A glutamate on a β-strand of the target, the nuclease A inhibitor-like protein from Cytophagales, meets two loops of the starting nanobody: CDR2 hydrogen-bonds to it, and both CDR2 and CDR3 pack against it. Every structure and binding effect described here comes from prediction, and none has been measured.

Target sequence: MATDEQENLLKTLDRASDGLMFMSESDYPFESFYWDFKEELTANKVLTLANEAPDAIVKELKLDAFLKNSVAEESWYDAKETKVARQFQRLVETLKRNLQELRVFRVGGAEADVYIVGKAEFGGYAGLVTHVVQT

Starting nanobody, numbered sequentially along the chain: QVQLVEYGGGSVQAGGYLRLSCVASGSTDSIRAMGWYRQAPGKERELVASIGRAGFPKYADSVKGRFTISRDNAKNTVYLQMNSLKPEDTAVYYCAASYYLLSPPDYWGQGTQVTVSS

Backbone model:
């Protein structure tokens, strides 16, 4: 059963990521998730909680590295590009403010699911998932 | 509260196809994920496919490439197109809905029988 704290956190993540696309060979939106799980996350546990194949390849990334290009503002950007970059910057701030011990798990090969996940203060894990294509 | 009603089950020959649908009603504004589970006799209920509001699907390995999940958010309806059916796909198929993506279902439908004969 959902609690007010769970719903408020996920609404916060939804608003921060609304309209954003992670750009790779195909662009995908972000979707929020919550795991009512209080033990330590491992690569194998991520596979189980995310309903991924049990033999999928998992790589751990740094959040700043994963979103490096998304948050960057280049001098040639137009107003739209600048607005998107700044929304990504606010998304990173929102993640760090609301979640503890942020980790990034990339699951798969050329097509992969990427989970940005951290601990919620009230318990459990929450975050955002997107999909990447890098052939 | 949320109610889920499944449609489209039935019997087909191996190699055939079926299309399931599930309509959600009630307090659906908090539902982020909808999907399908199945349970064959003597087996545990297992995820078949799920889909979030943004249309990002997830599939069990055993159905990937054969089944397609889709969603009409305006109608609170989720669909499962099942192609290239095999006898091992025989099961009761349950619509499920959850408040959060990748969370255990919070609501279940009554189930619809799918039977694939060789």
């Amino acid at each position: 059963m959902a609690t007010d704290e769970q719903e408020n956190l996920l609404k916060t993540l939804d608003r921060a990521s609304d309209g954003l696309m992670f750009m790779s060979e195909s662009d995908y939106p972000f979707e929020s998730f919550y795991w009512d799980f209080k033990e330590e996350l491992t690569a194998n546990k991520v596979l189980t909680l995310a309903n991924e194949a049990p033999d999928a390849i998992v790589k751990e990334l740094k959040l700043d590295a994963f979103l490096k290009n998304s948050v960057a503002e280049e001098s040639w950007y137009d107003a739209k590009e600048t607005k998107v970059a700044r929304q990504f910057q606010r998304l990173v701030e929102t993640l760090k403010r609301n979640l503890q011990e942020l980790r990034v798990f990339r699951v798969g090969g050329a097509e992969a699911d990427v989970y940005i996940v951290g601990k919620a203060e009230f318990g459990g894990y929450a975050g955002l998932v997107t999909h990447v294509v890098q052939t | 509260q949320v109610q889920l009603v499944e449609y489209g089950g039935g019997s087909v020959q191996a190699g055939g196809y079926l299309r399931l649908s599930c309509v959600a009603s009630g307090s659906t504004d908090s539902i982020r994920a909808m999907g399908w589970y199945r349970q064959a006799p003597g087996k545990e209920r297992e995820l078949v496919a799920s889909i979030g509001r943004a249309g990002f699907p997830k599939y069990a390995d055993s159905v990937k490439g054969r089944f397609t999940i889709s969603r009409d958010n305006a109608k609170n309806t989720v669909y499962l197109q099942m192609n290239s059916l095999k006898p091992e796909d025989t099961a009761v198929y349950y619509c499920a809905a959850s408040y959060y993506l990748l969370s255990p279902p919070d609501y279940w439908g009554q189930g619809t029988q799918v039977t694939v004969s060789s």

That glutamate is target Glu31. Elsewhere, binder Arg32 and Lys58 pair with acidic target side chains, while CDR3 reaches from the target's N-terminus across its aromatic strand residues Phe33, Tyr34 and Trp35. Each candidate carries one binder mutation and is compared with the current lead, initially the starting nanobody.

The first candidate, p.Lys58Arg, changes a CDR2 lysine that forms salt bridges with target Glu52 and Asp113 and a hydrogen bond with Tyr115. Affinity is expected to stay about the same, so lysine remains. Arginine keeps all three partners and adds a hydrogen bond to the backbone of target Ala50, suggesting that either positive side chain suits this acidic patch.

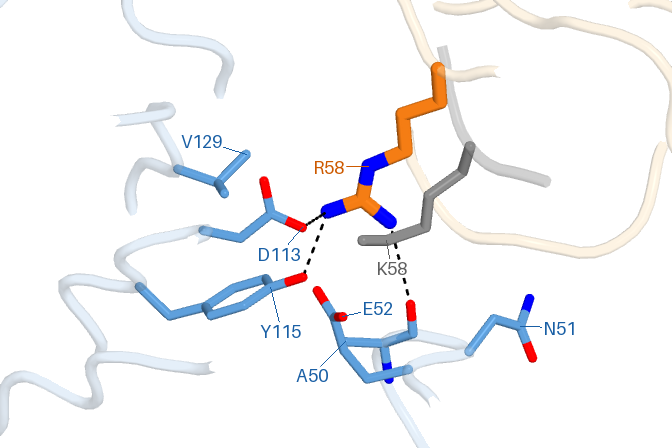
Binder p.Lys58Arg, with the old side chain in gray, the new one in orange, and target residues including Ala50, Glu52, Asp113 and Tyr115 in blue. In every panel, a dashed line is a polar contact in that particular model; the text goes by what most predictions agree on, which may be fewer bonds.

In CDR1, p.Ser30Thr adds a methyl group to a serine that grazes target Glu7. No appreciable change in affinity is predicted, and the mutation is set aside. Threonine makes no lasting target contact, so the extra carbon probably has little to pack against.

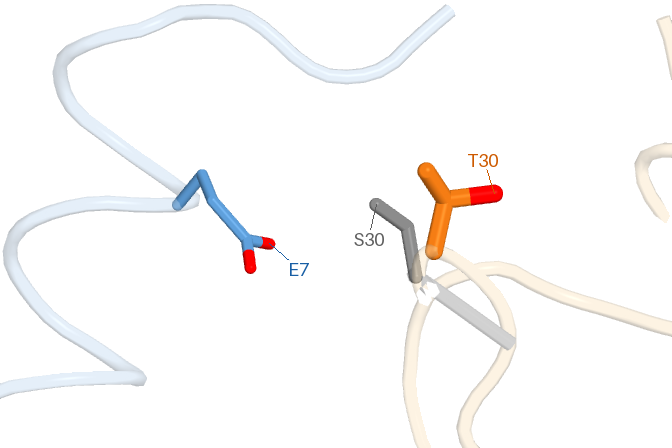
Binder p.Ser30Thr beside target Glu7.

Binder Phe56 in CDR2 lies against target Glu31, Asp113, Val129 and His131, and p.Phe56Ile replaces its ring with a branched chain. Expected affinity is similar, and phenylalanine stays. Isoleucine packs against target Pro29 and Glu31, an alternative fit that may offset the lost contacts.

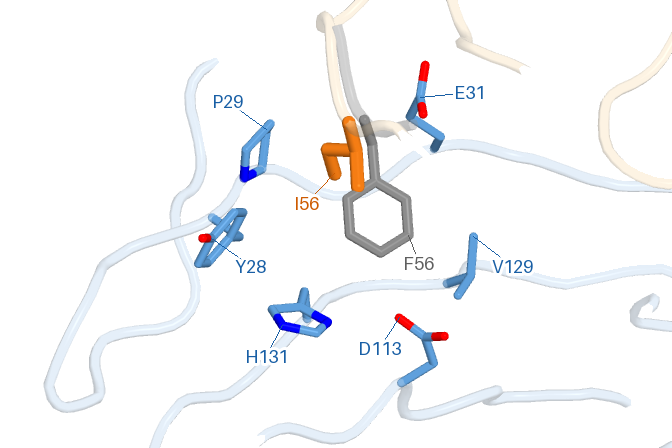
Binder p.Phe56Ile among target Pro29, Glu31, Asp113, Val129 and His131.

In CDR3, p.Tyr99Phe removes the hydroxyl from a ring resting on target Ala2. This is expected to leave affinity essentially unchanged, so the current lead stands. Phenylalanine touches both Met1 and Ala2 of the target, and the hydroxyl appears dispensable.

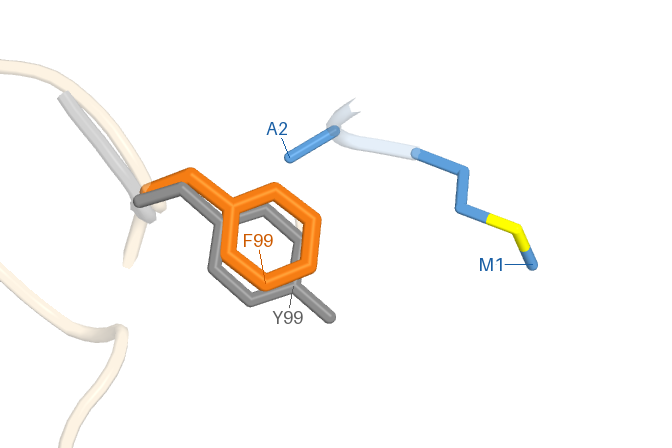
Binder p.Tyr99Phe with target Met1 and Ala2.

The neighboring mutation, p.Tyr100Asn, removes an aromatic residue that contacts target Ala2, Gln6, Leu10 and Tyr34 and hydrogen-bonds to the Glu7 backbone. Predicted affinity holds roughly steady, and tyrosine is retained. Asparagine packs against target Tyr34 and bonds to its backbone, while binder Arg53 gains a salt bridge to target Asp14. Such polar contacts may compensate for the missing ring.

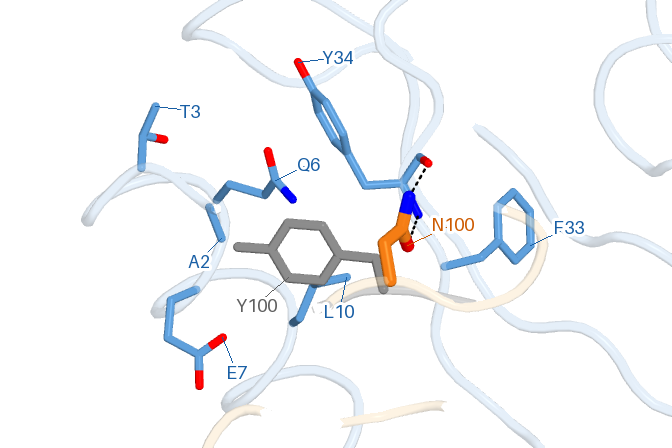
Binder p.Tyr100Asn near target Ala2, Gln6, Glu7, Leu10 and Tyr34.

Back in CDR2, p.Ala54Val enlarges an alanine that touches target Pro29 and Glu31 and makes a backbone hydrogen bond with the latter. The mutation is expected to enhance affinity, and this candidate becomes the current lead. Valine keeps those contacts, while binder Arg32 gains a hydrogen bond to target Ser32 and binder Arg53 pairs with target Asp14, although binder Lys58 and Leu102 lose some contacts. The larger side chain may seat the loop more favorably.

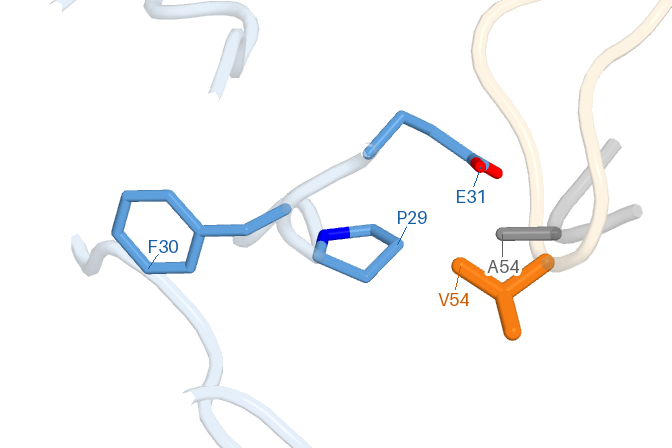
Binder p.Ala54Val beside target Pro29, Phe30 and Glu31.

Binder Arg53 now packs against target Asp14, forms a salt bridge with it and makes a backbone hydrogen bond with Glu31. Replacing it through p.Arg53Trp is expected to reduce affinity, so arginine stays. Tryptophan preserves only the backbone bond, and the likely cost is the charge pairing that a neutral ring cannot supply.

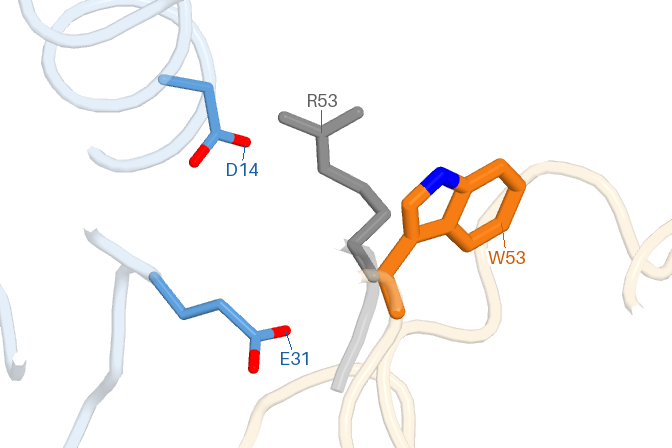
Binder p.Arg53Trp with target Asp14 and Glu31.

The CDR3 mutation p.Leu102Ile moves the branch point of a leucine that, in the current lead, touches target Ala50 and makes a backbone hydrogen bond with Asn51. It is expected to reduce affinity sharply and is rejected. Isoleucine contacts both target residues but lacks the hydrogen bond. Branching next to the backbone may distort the fit even though size is unchanged.

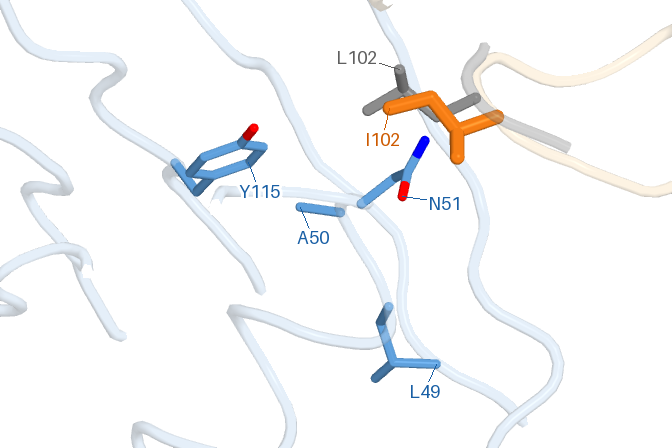
Binder p.Leu102Ile near target Leu49, Ala50, Asn51 and Tyr115.

One position along, p.Ser103Thr alters a serine that now only brushes target Tyr34. A large reduction in affinity is expected, and serine is kept. Threonine touches Tyr34 just as lightly, and binder Arg53 loses its packing against target Asp14. The local contacts do not explain so large an effect.

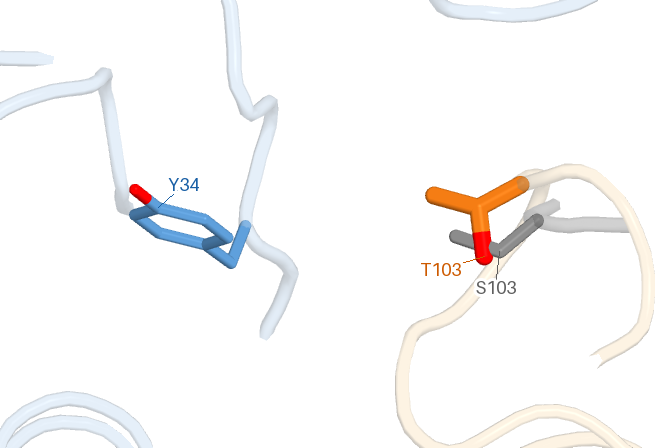
Binder p.Ser103Thr beside target Tyr34.

With p.Asp29Ser, CDR1 loses a negative charge that lies in marginal contact with target Glu7. Affinity is predicted to be much the same, leaving the current lead in place. Serine finds no stable partner, consistent with a position at the edge of the interface.

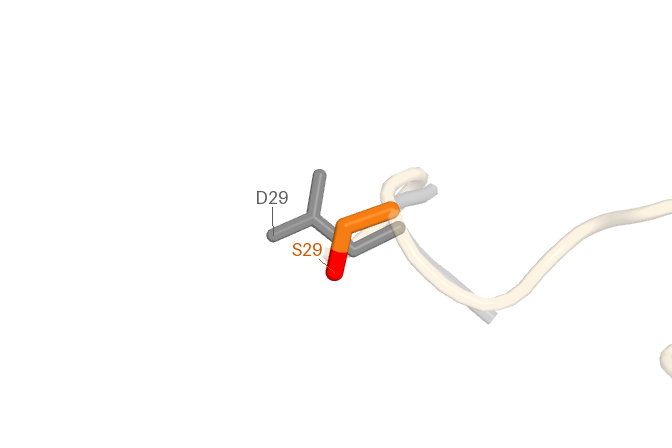
Binder p.Asp29Ser, with no target residue close enough to be drawn.

Another candidate, p.Leu102Val, shortens the CDR3 leucine that rests on target Ala50 and makes a backbone bond with Asn51. This mutation is expected to reduce affinity greatly and is dropped. Valine keeps the Ala50 contact but loses the bond. Because valine and isoleucine both branch at the β-carbon, leucine's shape probably matters beyond its hydrophobicity.

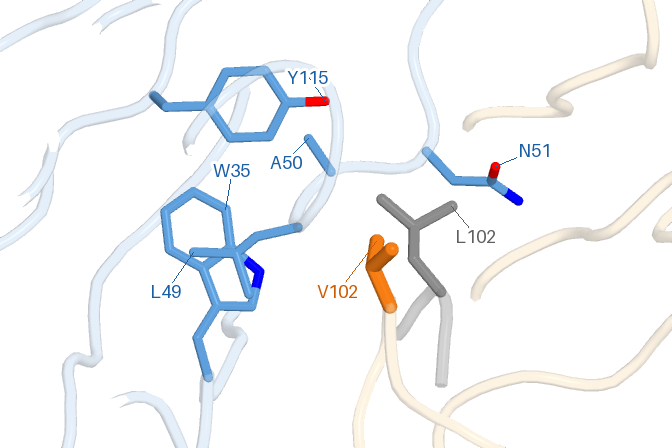
Binder p.Leu102Val among target Trp35, Ala50, Asn51 and Tyr115.

The mutation p.Tyr99Phe returns, now alongside binder Val54, with the tyrosine still lying against target Ala2. Again, expected affinity hardly moves, and tyrosine remains. Phenylalanine reaches target Met1 and Ala2 as before, so the hydroxyl seems unimportant in either background.

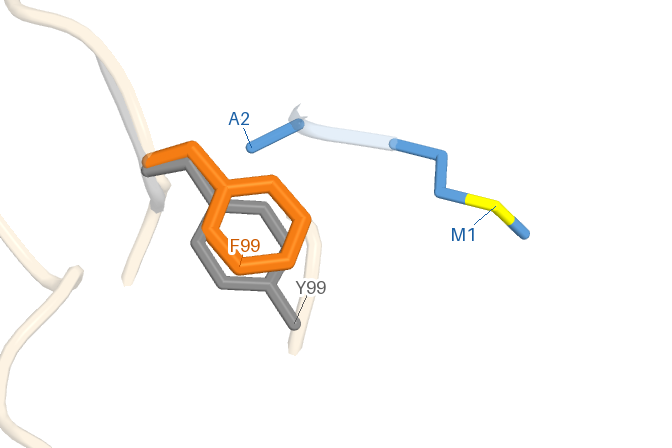
Binder p.Tyr99Phe next to target Met1 and Ala2.

Next, p.Tyr100Phe takes the hydroxyl from the CDR3 tyrosine that packs against target Ala2, Gln6, Leu10 and Tyr34 and now hydrogen-bonds to Gln6. Enhanced affinity is expected, making this candidate, with Val54 and Phe100, the current lead. Phenylalanine retains the packing without the hydrogen bond. Burying a hydroxyl means stripping away its water, and here the bond may not have repaid that cost.

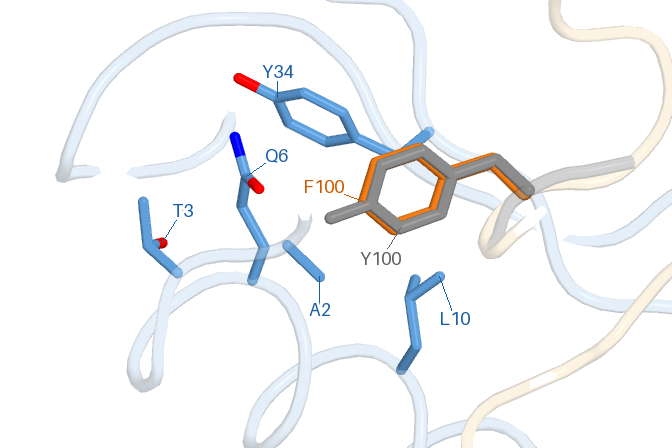
Binder p.Tyr100Phe among target Ala2, Gln6, Leu10 and Tyr34.

In CDR2, p.Gly55Ile places a side chain where glycine makes a backbone hydrogen bond with target Glu31. The change is expected to reduce affinity and is not carried forward. Isoleucine keeps that bond and adds packing against target Pro29 and Glu31, but binder Arg53 loses its salt bridge to target Asp14. The added bulk may shift a loop that depends on glycine's flexibility.

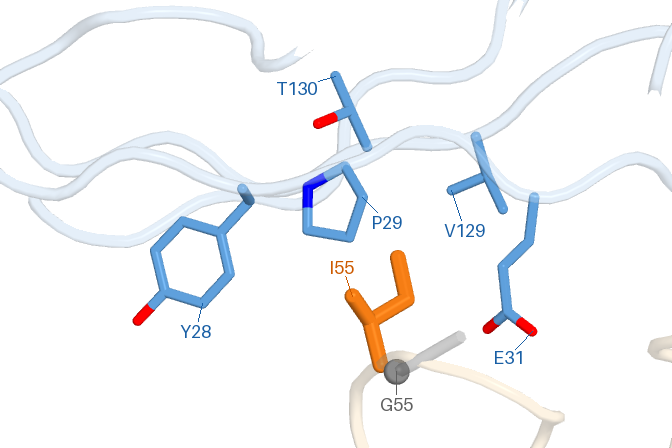
Binder p.Gly55Ile near target Tyr28, Pro29, Glu31, Val129 and Thr130.

Binder Phe100 sits against target Ala2, Gln6, Leu10 and Tyr34, and p.Phe100Gln exchanges its ring for a flexible amide. Affinity is expected to be much reduced, so phenylalanine stays. Glutamine only skims those residues, making lost packing the likely cause. The shorter asparagine was tolerated in an earlier background, perhaps because it found a backbone hydrogen bond that glutamine does not.

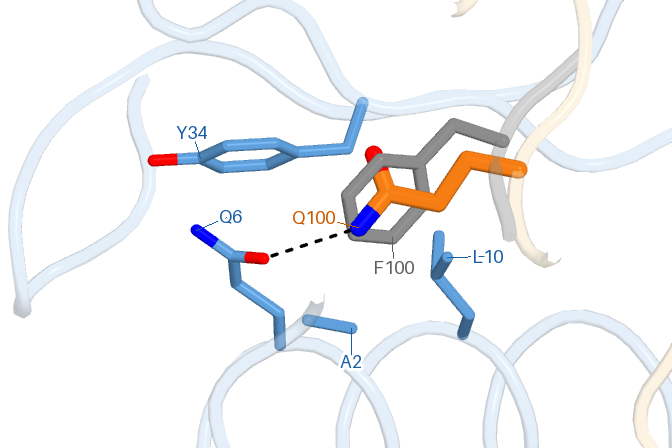
Binder p.Phe100Gln with target Ala2, Gln6, Leu10 and Tyr34.

The CDR1 mutation p.Arg32Lys replaces an arginine that forms salt bridges with target Glu7 and Asp14, packs against Leu10 and hydrogen-bonds to target Ser32. It is expected to reduce affinity, and the current lead is unchanged. Lysine keeps only the Asp14 bridge and picks up contact with target Glu31. Its single amino group apparently cannot span the partners that arginine's broad guanidinium group reaches.

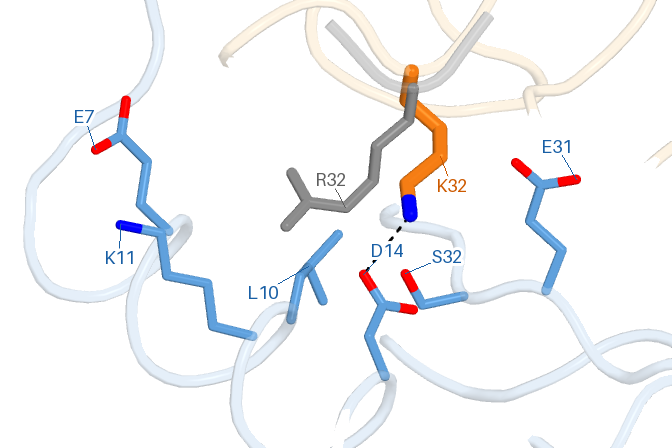
Binder p.Arg32Lys among target Glu7, Leu10, Asp14, Glu31 and Ser32.

At the same position, p.Arg32Val removes both the length and the charge that engage target Glu7, Leu10, Asp14 and Ser32. Reduced affinity is expected here too, and arginine is retained. Valine makes only glancing contact with target Glu31. As with lysine, binder Arg53 also loses its salt bridge, suggesting that Arg32 supports a wider polar network.

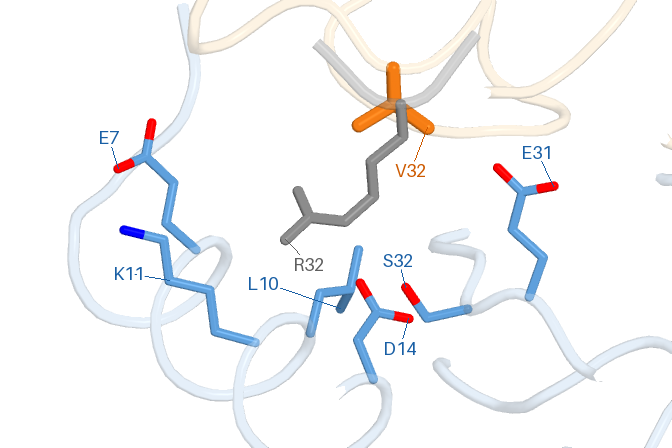
Binder p.Arg32Val near target Glu7, Leu10, Asp14, Glu31 and Ser32.

In CDR2, p.Val54Asp introduces a negative charge where valine packs against target Pro29 and Glu31 and makes a backbone bond with Glu31. The mutation is expected to enhance affinity, and the candidate becomes the current lead. Aspartate keeps these contacts despite lying near the like charge of Glu31. Binder Phe56 gains packing and a backbone bond with that glutamate, and framework Leu47 reaches target Asn51, while binder Arg32 loses contact with target Leu10 and Ser32. A change in seating may outweigh the repulsion, though the contacts do not establish why aspartate is favored.

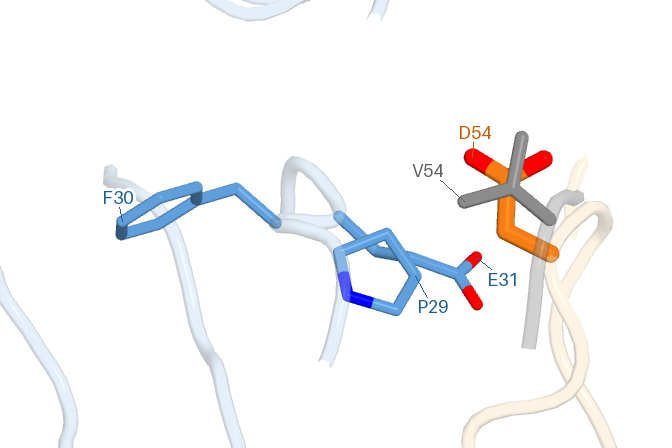
Binder p.Val54Asp beside target Pro29, Phe30 and Glu31.

This candidate is the best overall. It differs from the start by p.Ala54Asp and p.Tyr100Phe, which together are expected to enhance affinity greatly, and its interface is predicted with confidence.

Final nanobody: QVQLVEYGGGSVQAGGYLRLSCVASGSTDSIRAMGWYRQAPGKERELVASIGRDGFPKYADSVKGRFTISRDNAKNTVYLQMNSLKPEDTAVYYCAASYFLLSPPDYWGQGTQVTVSS

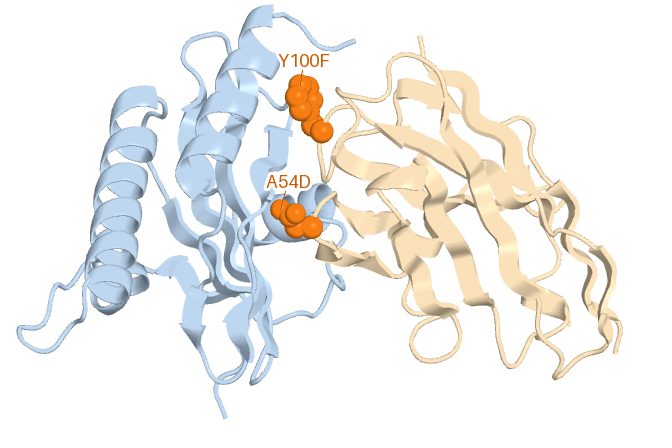
The final complex, with the target in pale blue, the binder in pale orange and the side chains that differ from the start as orange spheres.

For this target, the predictions favor a binder whose CDR2 residues 53 to 56 make backbone hydrogen bonds with target Glu31, with positive side chains serving the acidic patches nearby. Binder Arg32 pairs with target Glu7 and Asp14, lysine or arginine at binder position 58 pairs with target Glu52 and Asp113, and arginine is preferred to tryptophan at binder position 53. At position 54, aspartate is favored over valine, and valine over alanine.

In CDR3, the predictions favor Phe100 against target Ala2, Gln6, Leu10 and Tyr34, and binder Leu102 against target Phe33, Trp35, Ala50 and Tyr115, with binder Ser103 bonding to the target's Tyr34 backbone. Binder positions 29, 30, 56 and 99 tolerate the substitutions tried. The modelled results argue against replacing Arg32 with lysine or valine or adding bulk at Gly55, and most strongly against glutamine at position 100 and β-branched side chains at positions 102 and 103.